Side-chain lessons from a minibinder for PRTRC system protein C

The target is PRTRC system protein C from Tetragenococcus, or possibly one domain of it: MTKLKYGETTLPVGDNVTEEDGKASLARICPELSNATSEVTYEDGEKVIEFKVQSGTKGAGRIVARYNGEDLTLPEGTTAEDAKKSLSVVYPELANASIPEGELIDGDIIYNFKVQSGTKGIIA

The starting minibinder: SKRKEEAVKKILELIDLLEEIVKKLNINELPNQLIQYQAAMRRIKRIYREIKDDEDLKEIKEYFRKRLKKTNSKVGGLFKEDVDLQ

All structures and changes in binding described here are computer predictions, not laboratory measurements.

1. In the binder's second helix, Asn32 hydrogen-bonds to target Ser86, Ile35 nestles against target Leu74, Pro75, Ser86 and Leu87, and Arg46 bonds to target Asn68 and Glu70. What does p.Asn32Asp/p.Ile35Val/p.Arg46Glu do? It underperforms the starting design in silico by a wide margin. Asp32 loses the hydrogen bond, the shorter Val35 misses target Leu87, and Glu46 puts a negative charge beside target Glu70, where a salt bridge was. Each could contribute.

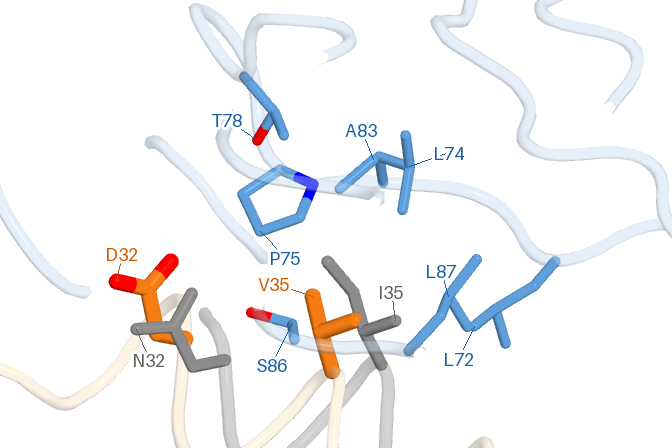
p.Ile35Val and p.Asn32Asp near target Leu74, Pro75, Ser86 and Leu87, with old side chains gray, new ones orange and target residues blue. These views use one predicted model apiece and draw its polar contacts as dashes; some don't hold up in repeat predictions, and the text doesn't count them.

2. Binder loop residue Ile27 covers a largely nonpolar target patch including Leu4, Leu11 and Val13. In the second helix, Leu30 meets target Leu11 and Ile29, and Arg43 meets target Val90 and Tyr91. How does p.Ile27Ala/p.Leu30Met/p.Arg43Asn fare? It badly underperforms in silico, and no reliable complex emerges. Shortening binder residues 27 and 43 plausibly removes too much packing.

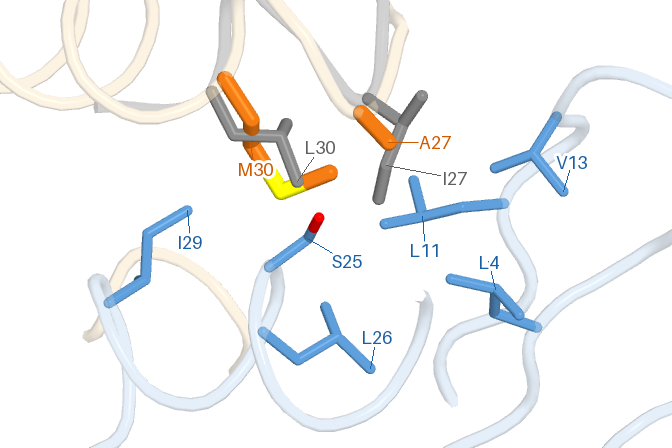
p.Ile27Ala and p.Leu30Met beside target Leu4, Leu11, Val13 and Ile29.

3. The binder's helical Ala40 rests on target Val90, while in its last loop Gly76 grazes target Thr9 and Phe79 contacts target Ile29. What follows from p.Ala40Ile/p.Gly76Leu/p.Phe79Glu? The variant greatly underperforms in silico, its placement uncertain. Bulk at two small positions, or a charge facing nonpolar target Ile29, may be responsible.

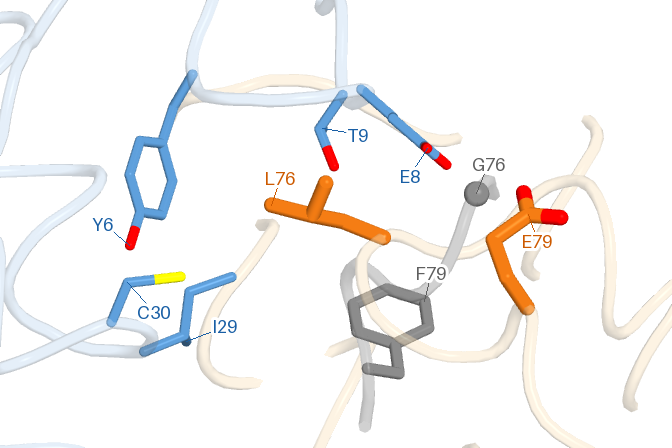
p.Gly76Leu and p.Phe79Glu, overlaid on the earlier design's pose, near target Thr9, Ile29 and Cys30.

4. Consider p.Gln36Ser/p.Ala40Asp/p.Val75Ile. Binder Gln36 and Ala40 face the target helix bearing Ser86, Val89 and Val90, and Val75, in the binder's third helix, skims target Thr9. What happens? In silico the design underperforms severely and finds no dependable orientation. One suspect is Asp40, since a carboxylate against valine would give up water without gaining a polar partner.

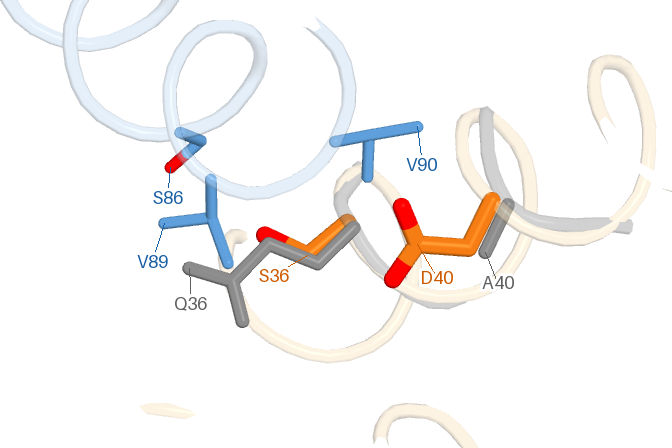
p.Gln36Ser and p.Ala40Asp, overlaid on the earlier design's pose, near target Ser86, Val89 and Val90.

5. Target Val90 is brushed by Leu14 of the binder's first helix, pressed by binder Ala39, and hydrogen-bonded through its backbone by binder Arg43. Where does p.Leu14Phe/p.Ala39Glu/p.Arg43Tyr lead? To a design that underperforms heavily in silico and cannot be placed with confidence. Glu39 would bring size and charge to a nonpolar contact, and Tyr43 may not reproduce arginine's bond.

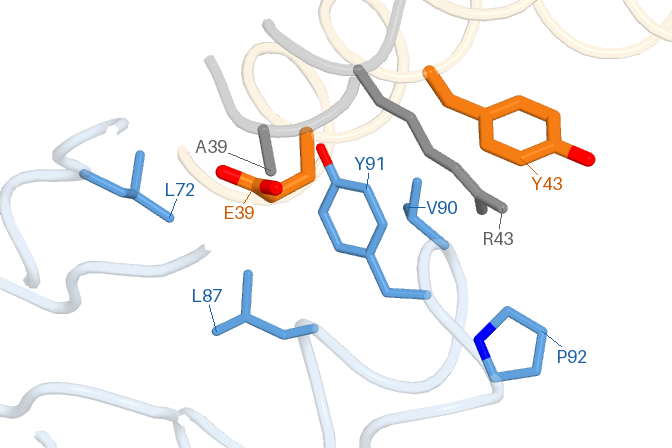
p.Ala39Glu and p.Arg43Tyr near target Leu87, Val90 and Tyr91.

6. And p.Ala39Asp/p.Arg43Tyr/p.Arg46Glu, which alters successive turns of the binder's second helix facing target Val90, Tyr91, Asn68 and Glu70? This too underperforms by far in silico, with no trustworthy binding geometry. Acids facing target Val90 and Glu70 are plausible liabilities, though neither is tested alone.

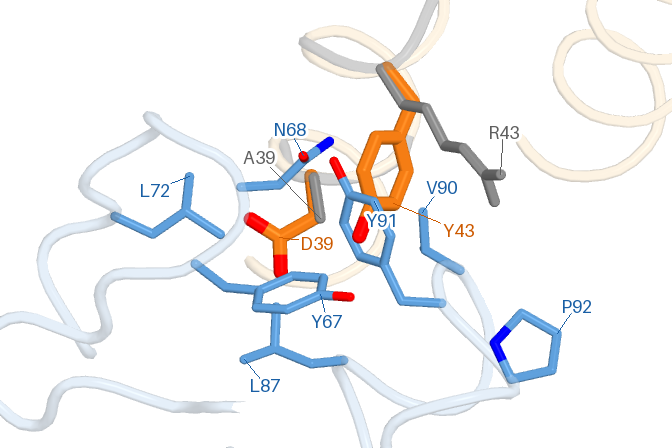
p.Ala39Asp and p.Arg43Tyr, overlaid on the earlier design's pose, near target Leu72, Val90 and Tyr91.

7. Leu34, in the binder's second helix, touches target Ile29 and Pro75, and its loop residue Leu78 touches target Thr9 and Ile29. What comes of p.Leu34Lys/p.Leu78Ile? The pair outperforms the starting design in silico and becomes the current lead. Lys34 keeps only target Ile29, but Ile78 adds target Cys30, and binder Lys74 gains a backbone hydrogen bond to target Thr9. A snugger loop may explain the gain.

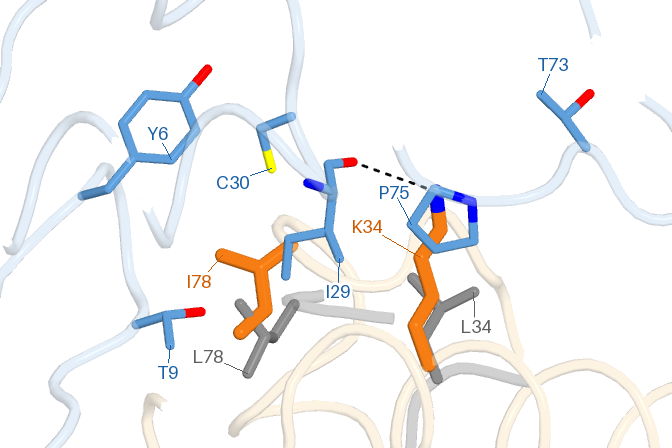
p.Leu78Ile and p.Leu34Lys near target Thr9, Ile29, Cys30 and Pro75.

8. Binder Ile27 now lies on target Val13 and Ser25, Ile35 on target Leu74, Pro75, Ser86 and Leu87, and Phe79 on target Ile29. How does the all-hydrophobic exchange p.Ile27Leu/p.Ile35Leu/p.Phe79Val compare? It underperforms the current lead in silico by a long way. Leu27 reaches more of the target, Leu35 trades target Pro75 and Ser86 for Leu72 and Ala83, and Val79 has no lasting contact. The contacts offer no clear explanation, though side-chain shape may matter.

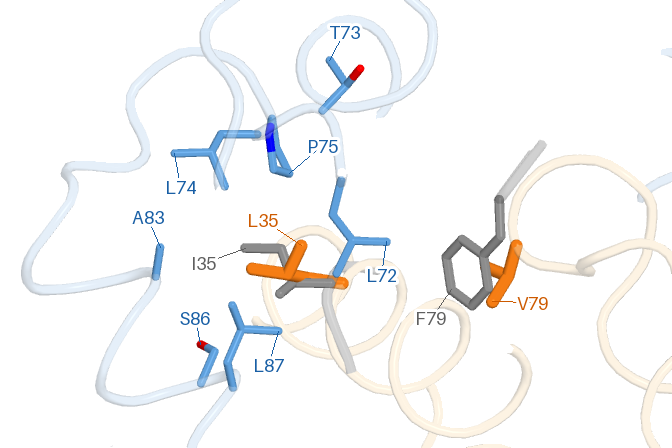
p.Ile35Leu and p.Phe79Val, with target Leu72, Leu74, Pro75, Ala83 and Leu87.

9. Early in the binder's second helix, Pro31 meets target Arg28 and Pro75. Binder Lys34 and Phe79 both meet target Ile29. What is the effect of p.Pro31Ala/p.Lys34Trp/p.Phe79Met? It outperforms in silico and takes over as the current lead. Ala31 retains target Pro75 and Met79 makes no consistent contact, while Trp34 spans target Ile29, Leu72, Thr73 and Pro75. Binder Ile27 also forms a backbone-to-backbone hydrogen bond with target Val13, and binder Val75 reaches target Leu11. The broad indole ring is the likeliest contributor, bridging a target helix and strand.

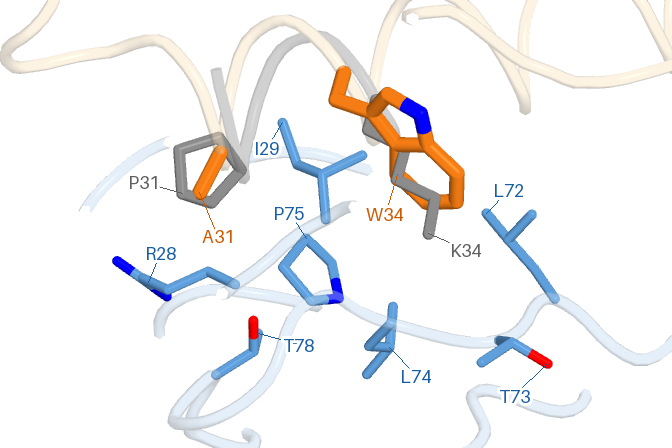
p.Lys34Trp and p.Pro31Ala near target Arg28, Ile29, Leu72, Thr73 and Pro75.

10. Next, p.Trp34Lys/p.Arg46Lys/p.Lys74Leu replaces that ring, the binder's salt-bridge partner for target Glu70, and a third-helix lysine skirting target Thr10 and Leu11. What results? The variant strongly underperforms in silico. Lys34 packs against and hydrogen-bonds to target Ile29 alone, Lys46 bonds to target Asn68 without the salt bridge, and Leu74 grazes target Thr9. The backbone bond to target Val13 disappears too. A thin, flexible chain probably cannot replace the ring's surface.

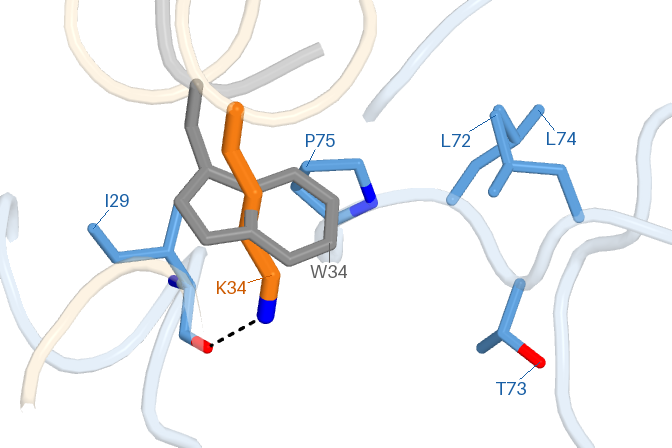
p.Trp34Lys near target Ile29, Leu72, Thr73 and Pro75.

11. Binder Leu30 and Val75, on separate helices, sit against target Ile29 and Leu11 respectively. What about p.Leu30Asn/p.Val75Ser? In silico it underperforms drastically, yielding no convincing complex. Both substitutions offer polar groups to hydrocarbon side chains, which likely weakens the predicted binding.

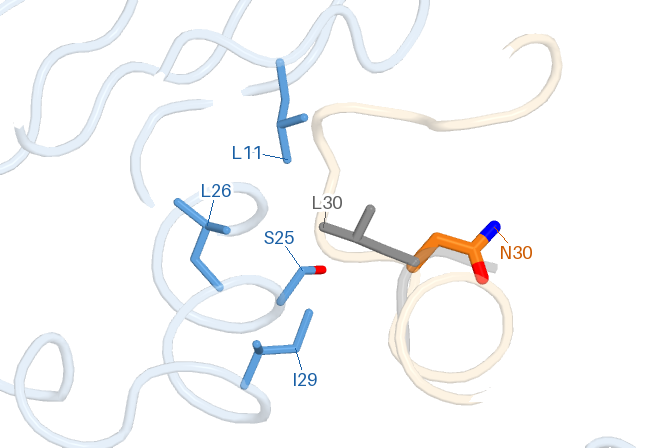
p.Leu30Asn, overlaid on the earlier design's pose, near target Leu11, Leu26 and Ile29.

12. Along the binder's second helix, Gln36 contacts target Ser86 and Val89, and Arg42 bonds to the backbone of target Asp71 while leaning on target Leu72. Binder loop residue Gly77 has a backbone bond to target Thr9. How does p.Gln36Ile/p.Arg42Ile/p.Gly77Pro do? It outperforms in silico, and all three substitutions pass into the current lead. Ile36 keeps the same partners, Ile42 lies on target Glu70 and Leu72, and Pro77 on target Glu8 and Thr9. Nonpolar packing and a stiffer loop may outweigh the lost hydrogen bonds, including binder Asn32's to target Ser86.

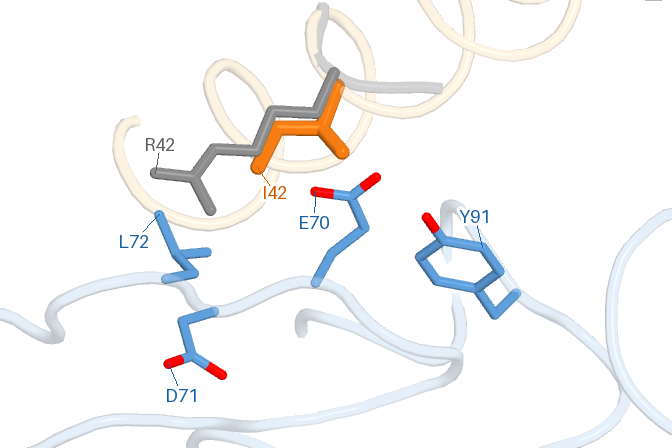
p.Arg42Ile near target Glu70, Asp71, Leu72 and Tyr91.

13. Lys9, in the binder's first helix, has no regular target partner, whereas binder Trp34 stretches from target Ile29 to Pro75. What does p.Lys9Glu/p.Trp34Lys bring? It underperforms markedly in silico. Glu9 stays clear of the target, and Lys34 retreats to target Ile29. Binder Ile27's backbone bond and Val75's packing vanish as well. Only position 34 touches the target directly, so the tryptophan's loss is the probable cause.

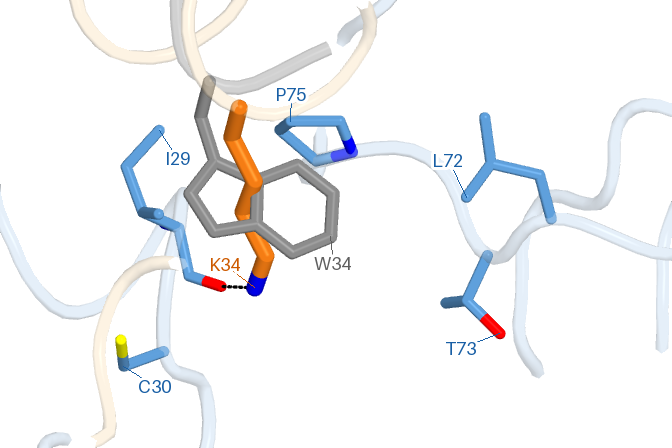
p.Trp34Lys beside target Ile29, Cys30, Leu72, Thr73 and Pro75.

14. What of p.Lys4Glu/p.Trp34Lys/p.Arg46Lys, combining a first-helix binder site away from the interface with the same tryptophan and the arginine that engages target Asn68 and Glu70? The result again underperforms greatly in silico. Glu4 finds no partner, Lys34 holds only target Ile29, and Lys46 scarcely reaches target Asn68. The recurring loss of backbone bonding to target Val13 suggests that Trp34 helps seat the whole binder.

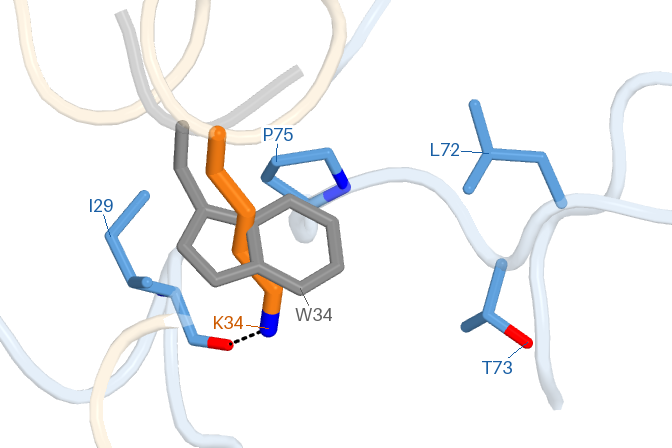
p.Trp34Lys with target Ile29, Leu72, Thr73 and Pro75.

15. Tyr63, in the binder's third helix, lies off the interface, and binder Met79 now touches target Leu11. Changing both along with the ring over target Ile29 and Pro75 gives p.Trp34Lys/p.Tyr63Glu/p.Met79Phe. How does it rank? It underperforms by a large margin in silico. Glu63 stays unengaged, Phe79 turns to target Ile29, and Lys34 touches target Ile29 and bonds to the backbone of target Thr73. Even a new salt bridge, from binder Lys80 to target Glu32, apparently cannot offset the missing ring.

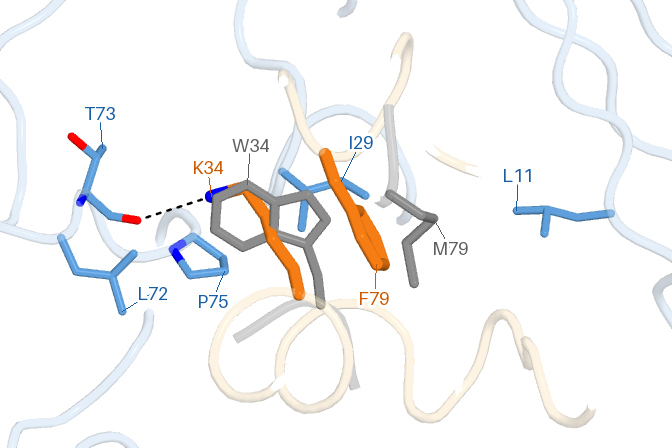
p.Trp34Lys and p.Met79Phe near target Leu11, Ile29, Leu72 and Pro75.

16. Binder Ala31 rests on target Pro75, while the binder's helical Arg49 and Lys74 only brush target Glu70 and Thr10 respectively. What happens with p.Ala31Val/p.Arg49His/p.Lys74Glu? This trial sharply underperforms in silico. Val31 adds target Arg28, His49 loses touch, and Glu74 grazes target Thr9. The contacts do not account for the drop, although reduced positive charge near target acids might.

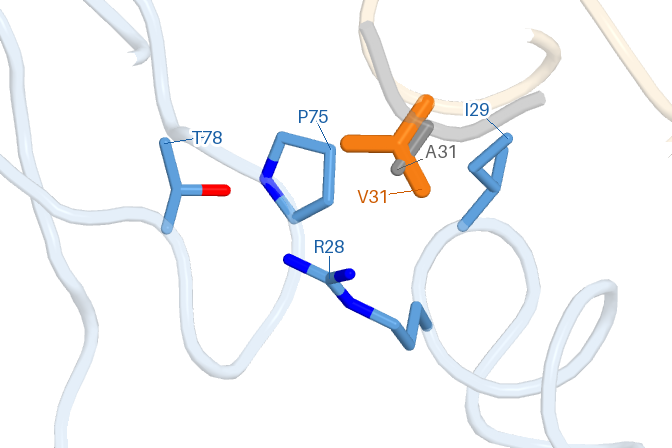
p.Ala31Val near target Arg28, Ile29, Pro75 and Thr78.

17. Binder Arg46 engages target Asn68 and Glu70, and Glu50, one helical turn later, has no stable target contact. How does p.Arg46Lys/p.Glu50Ile perform? It underperforms substantially in silico. Lys46 keeps the bond to the backbone of target Asn68 but not the salt bridge, and Ile50 gains nothing. Binder Ile27's backbone bond to target Val13 also goes. Either substitution, or their combination, could be the cause.

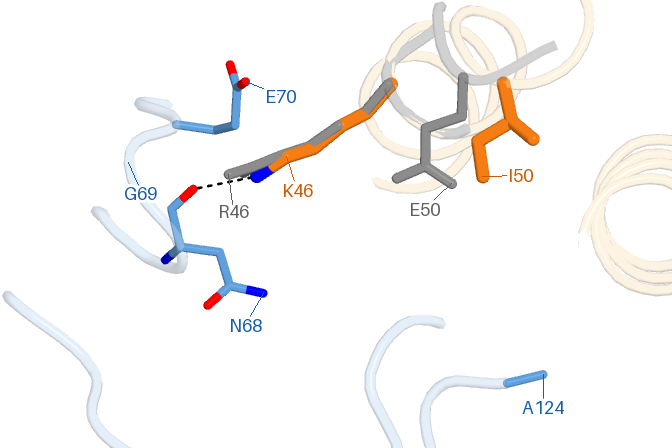
p.Arg46Lys and p.Glu50Ile near target Asn68, Gly69 and Glu70.

18. In the binder's third helix, Lys70 has no fixed target partner and Lys74 just skims target Thr10. What does p.Lys70Glu/p.Lys74Leu do? It roughly matches the current lead in silico and is not adopted. Binder Glu70 remains unengaged and Leu74 lightly brushes target Thr10 and Leu11. These positions seem peripheral, which argues against blaming Leu74 in trial 10, or lost charge alone in trial 16.

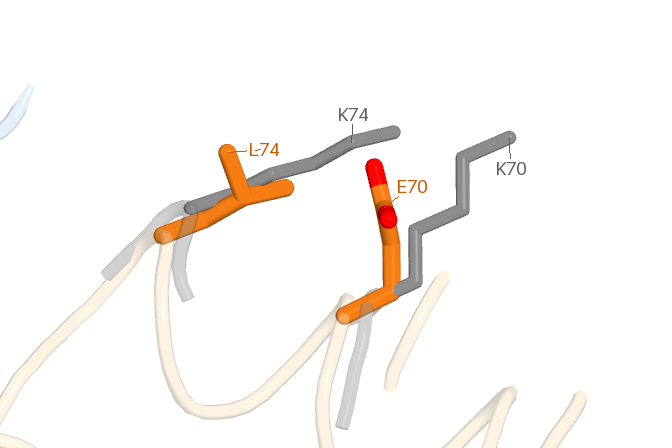
p.Lys74Leu and p.Lys70Glu, with no target residue near enough to draw.

19. Take p.Arg46Lys/p.Lys70Glu/p.Met79Phe, which alters the binder's link to target Asn68 and Glu70, an unengaged lysine, and its loop contact with target Leu11. What is the outcome? The variant runs about level with the current lead in silico and is not kept. Lys46 bonds only to target Asn68, binder Glu70 stays free, and Phe79 preserves the contact with target Leu11. The salt bridge thus looks dispensable here, so its loss alone is unlikely to explain trial 17.

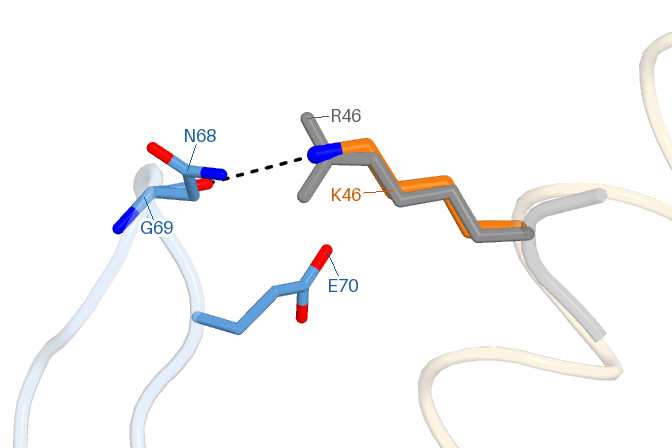
p.Arg46Lys near target Asn68, Gly69 and Glu70.

The best design comes from trial 12 and carries p.Pro31Ala/p.Leu34Trp/p.Gln36Ile/p.Arg42Ile/p.Gly77Pro/p.Leu78Ile/p.Phe79Met. It far outperforms the starting design in silico, with a confidently predicted interface.

Its sequence: SKRKEEAVKKILELIDLLEEIVKKLNINELANQWIIYQAAMIRIKRIYREIKDDEDLKEIKEYFRKRLKKTNSKVGPIMKEDVDLQ

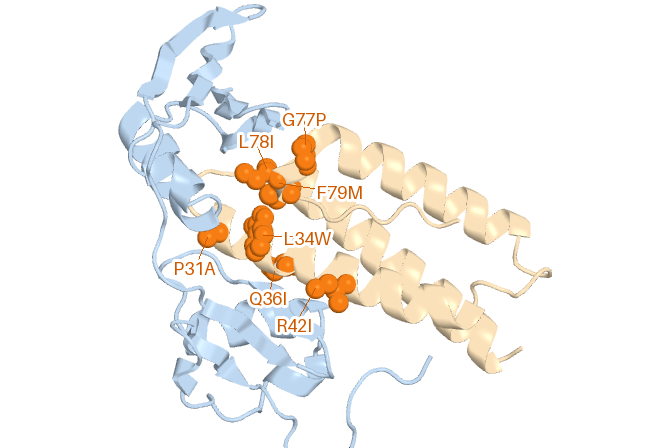
The whole final complex, with the target pale blue, the binder pale orange and side chains that differ from the start as orange spheres.

The predictions favor a largely hydrophobic face on the binder's second helix. The best-supported feature is Trp34, covering target Ile29, Leu72, Thr73 and Pro75: once it is present, every variant restoring lysine falls far behind. Around it, the favored design places binder Leu30 on target Ile29, Ile35 on target Leu74 and Pro75, Ile36 on target Val89, Ile42 on target Leu72, and small alanines at binder positions 31 and 39 against target Pro75 and Val90. Binder Arg43 bonds to the backbone of target Val90, and binder position 46 suits a positive side chain reaching target Asn68, with lysine tolerated in one combination.

On the flanks, the predictions favor binder Ile27 packing and backbone-bonding with target Val13, and nonpolar binder Val75, Pro77 and Ile78 over the target stretch from Tyr6 to Leu11. Binder position 79 accepts methionine or phenylalanine, and positions 70 and 74 appear permissive. The predictions disfavor acids facing target Val90 or Glu70, polar replacements against target Leu11 and Ile29, and trimming binder Ile27 or Ile35. Because substitutions always come in groups, these preferences for single positions remain inferences.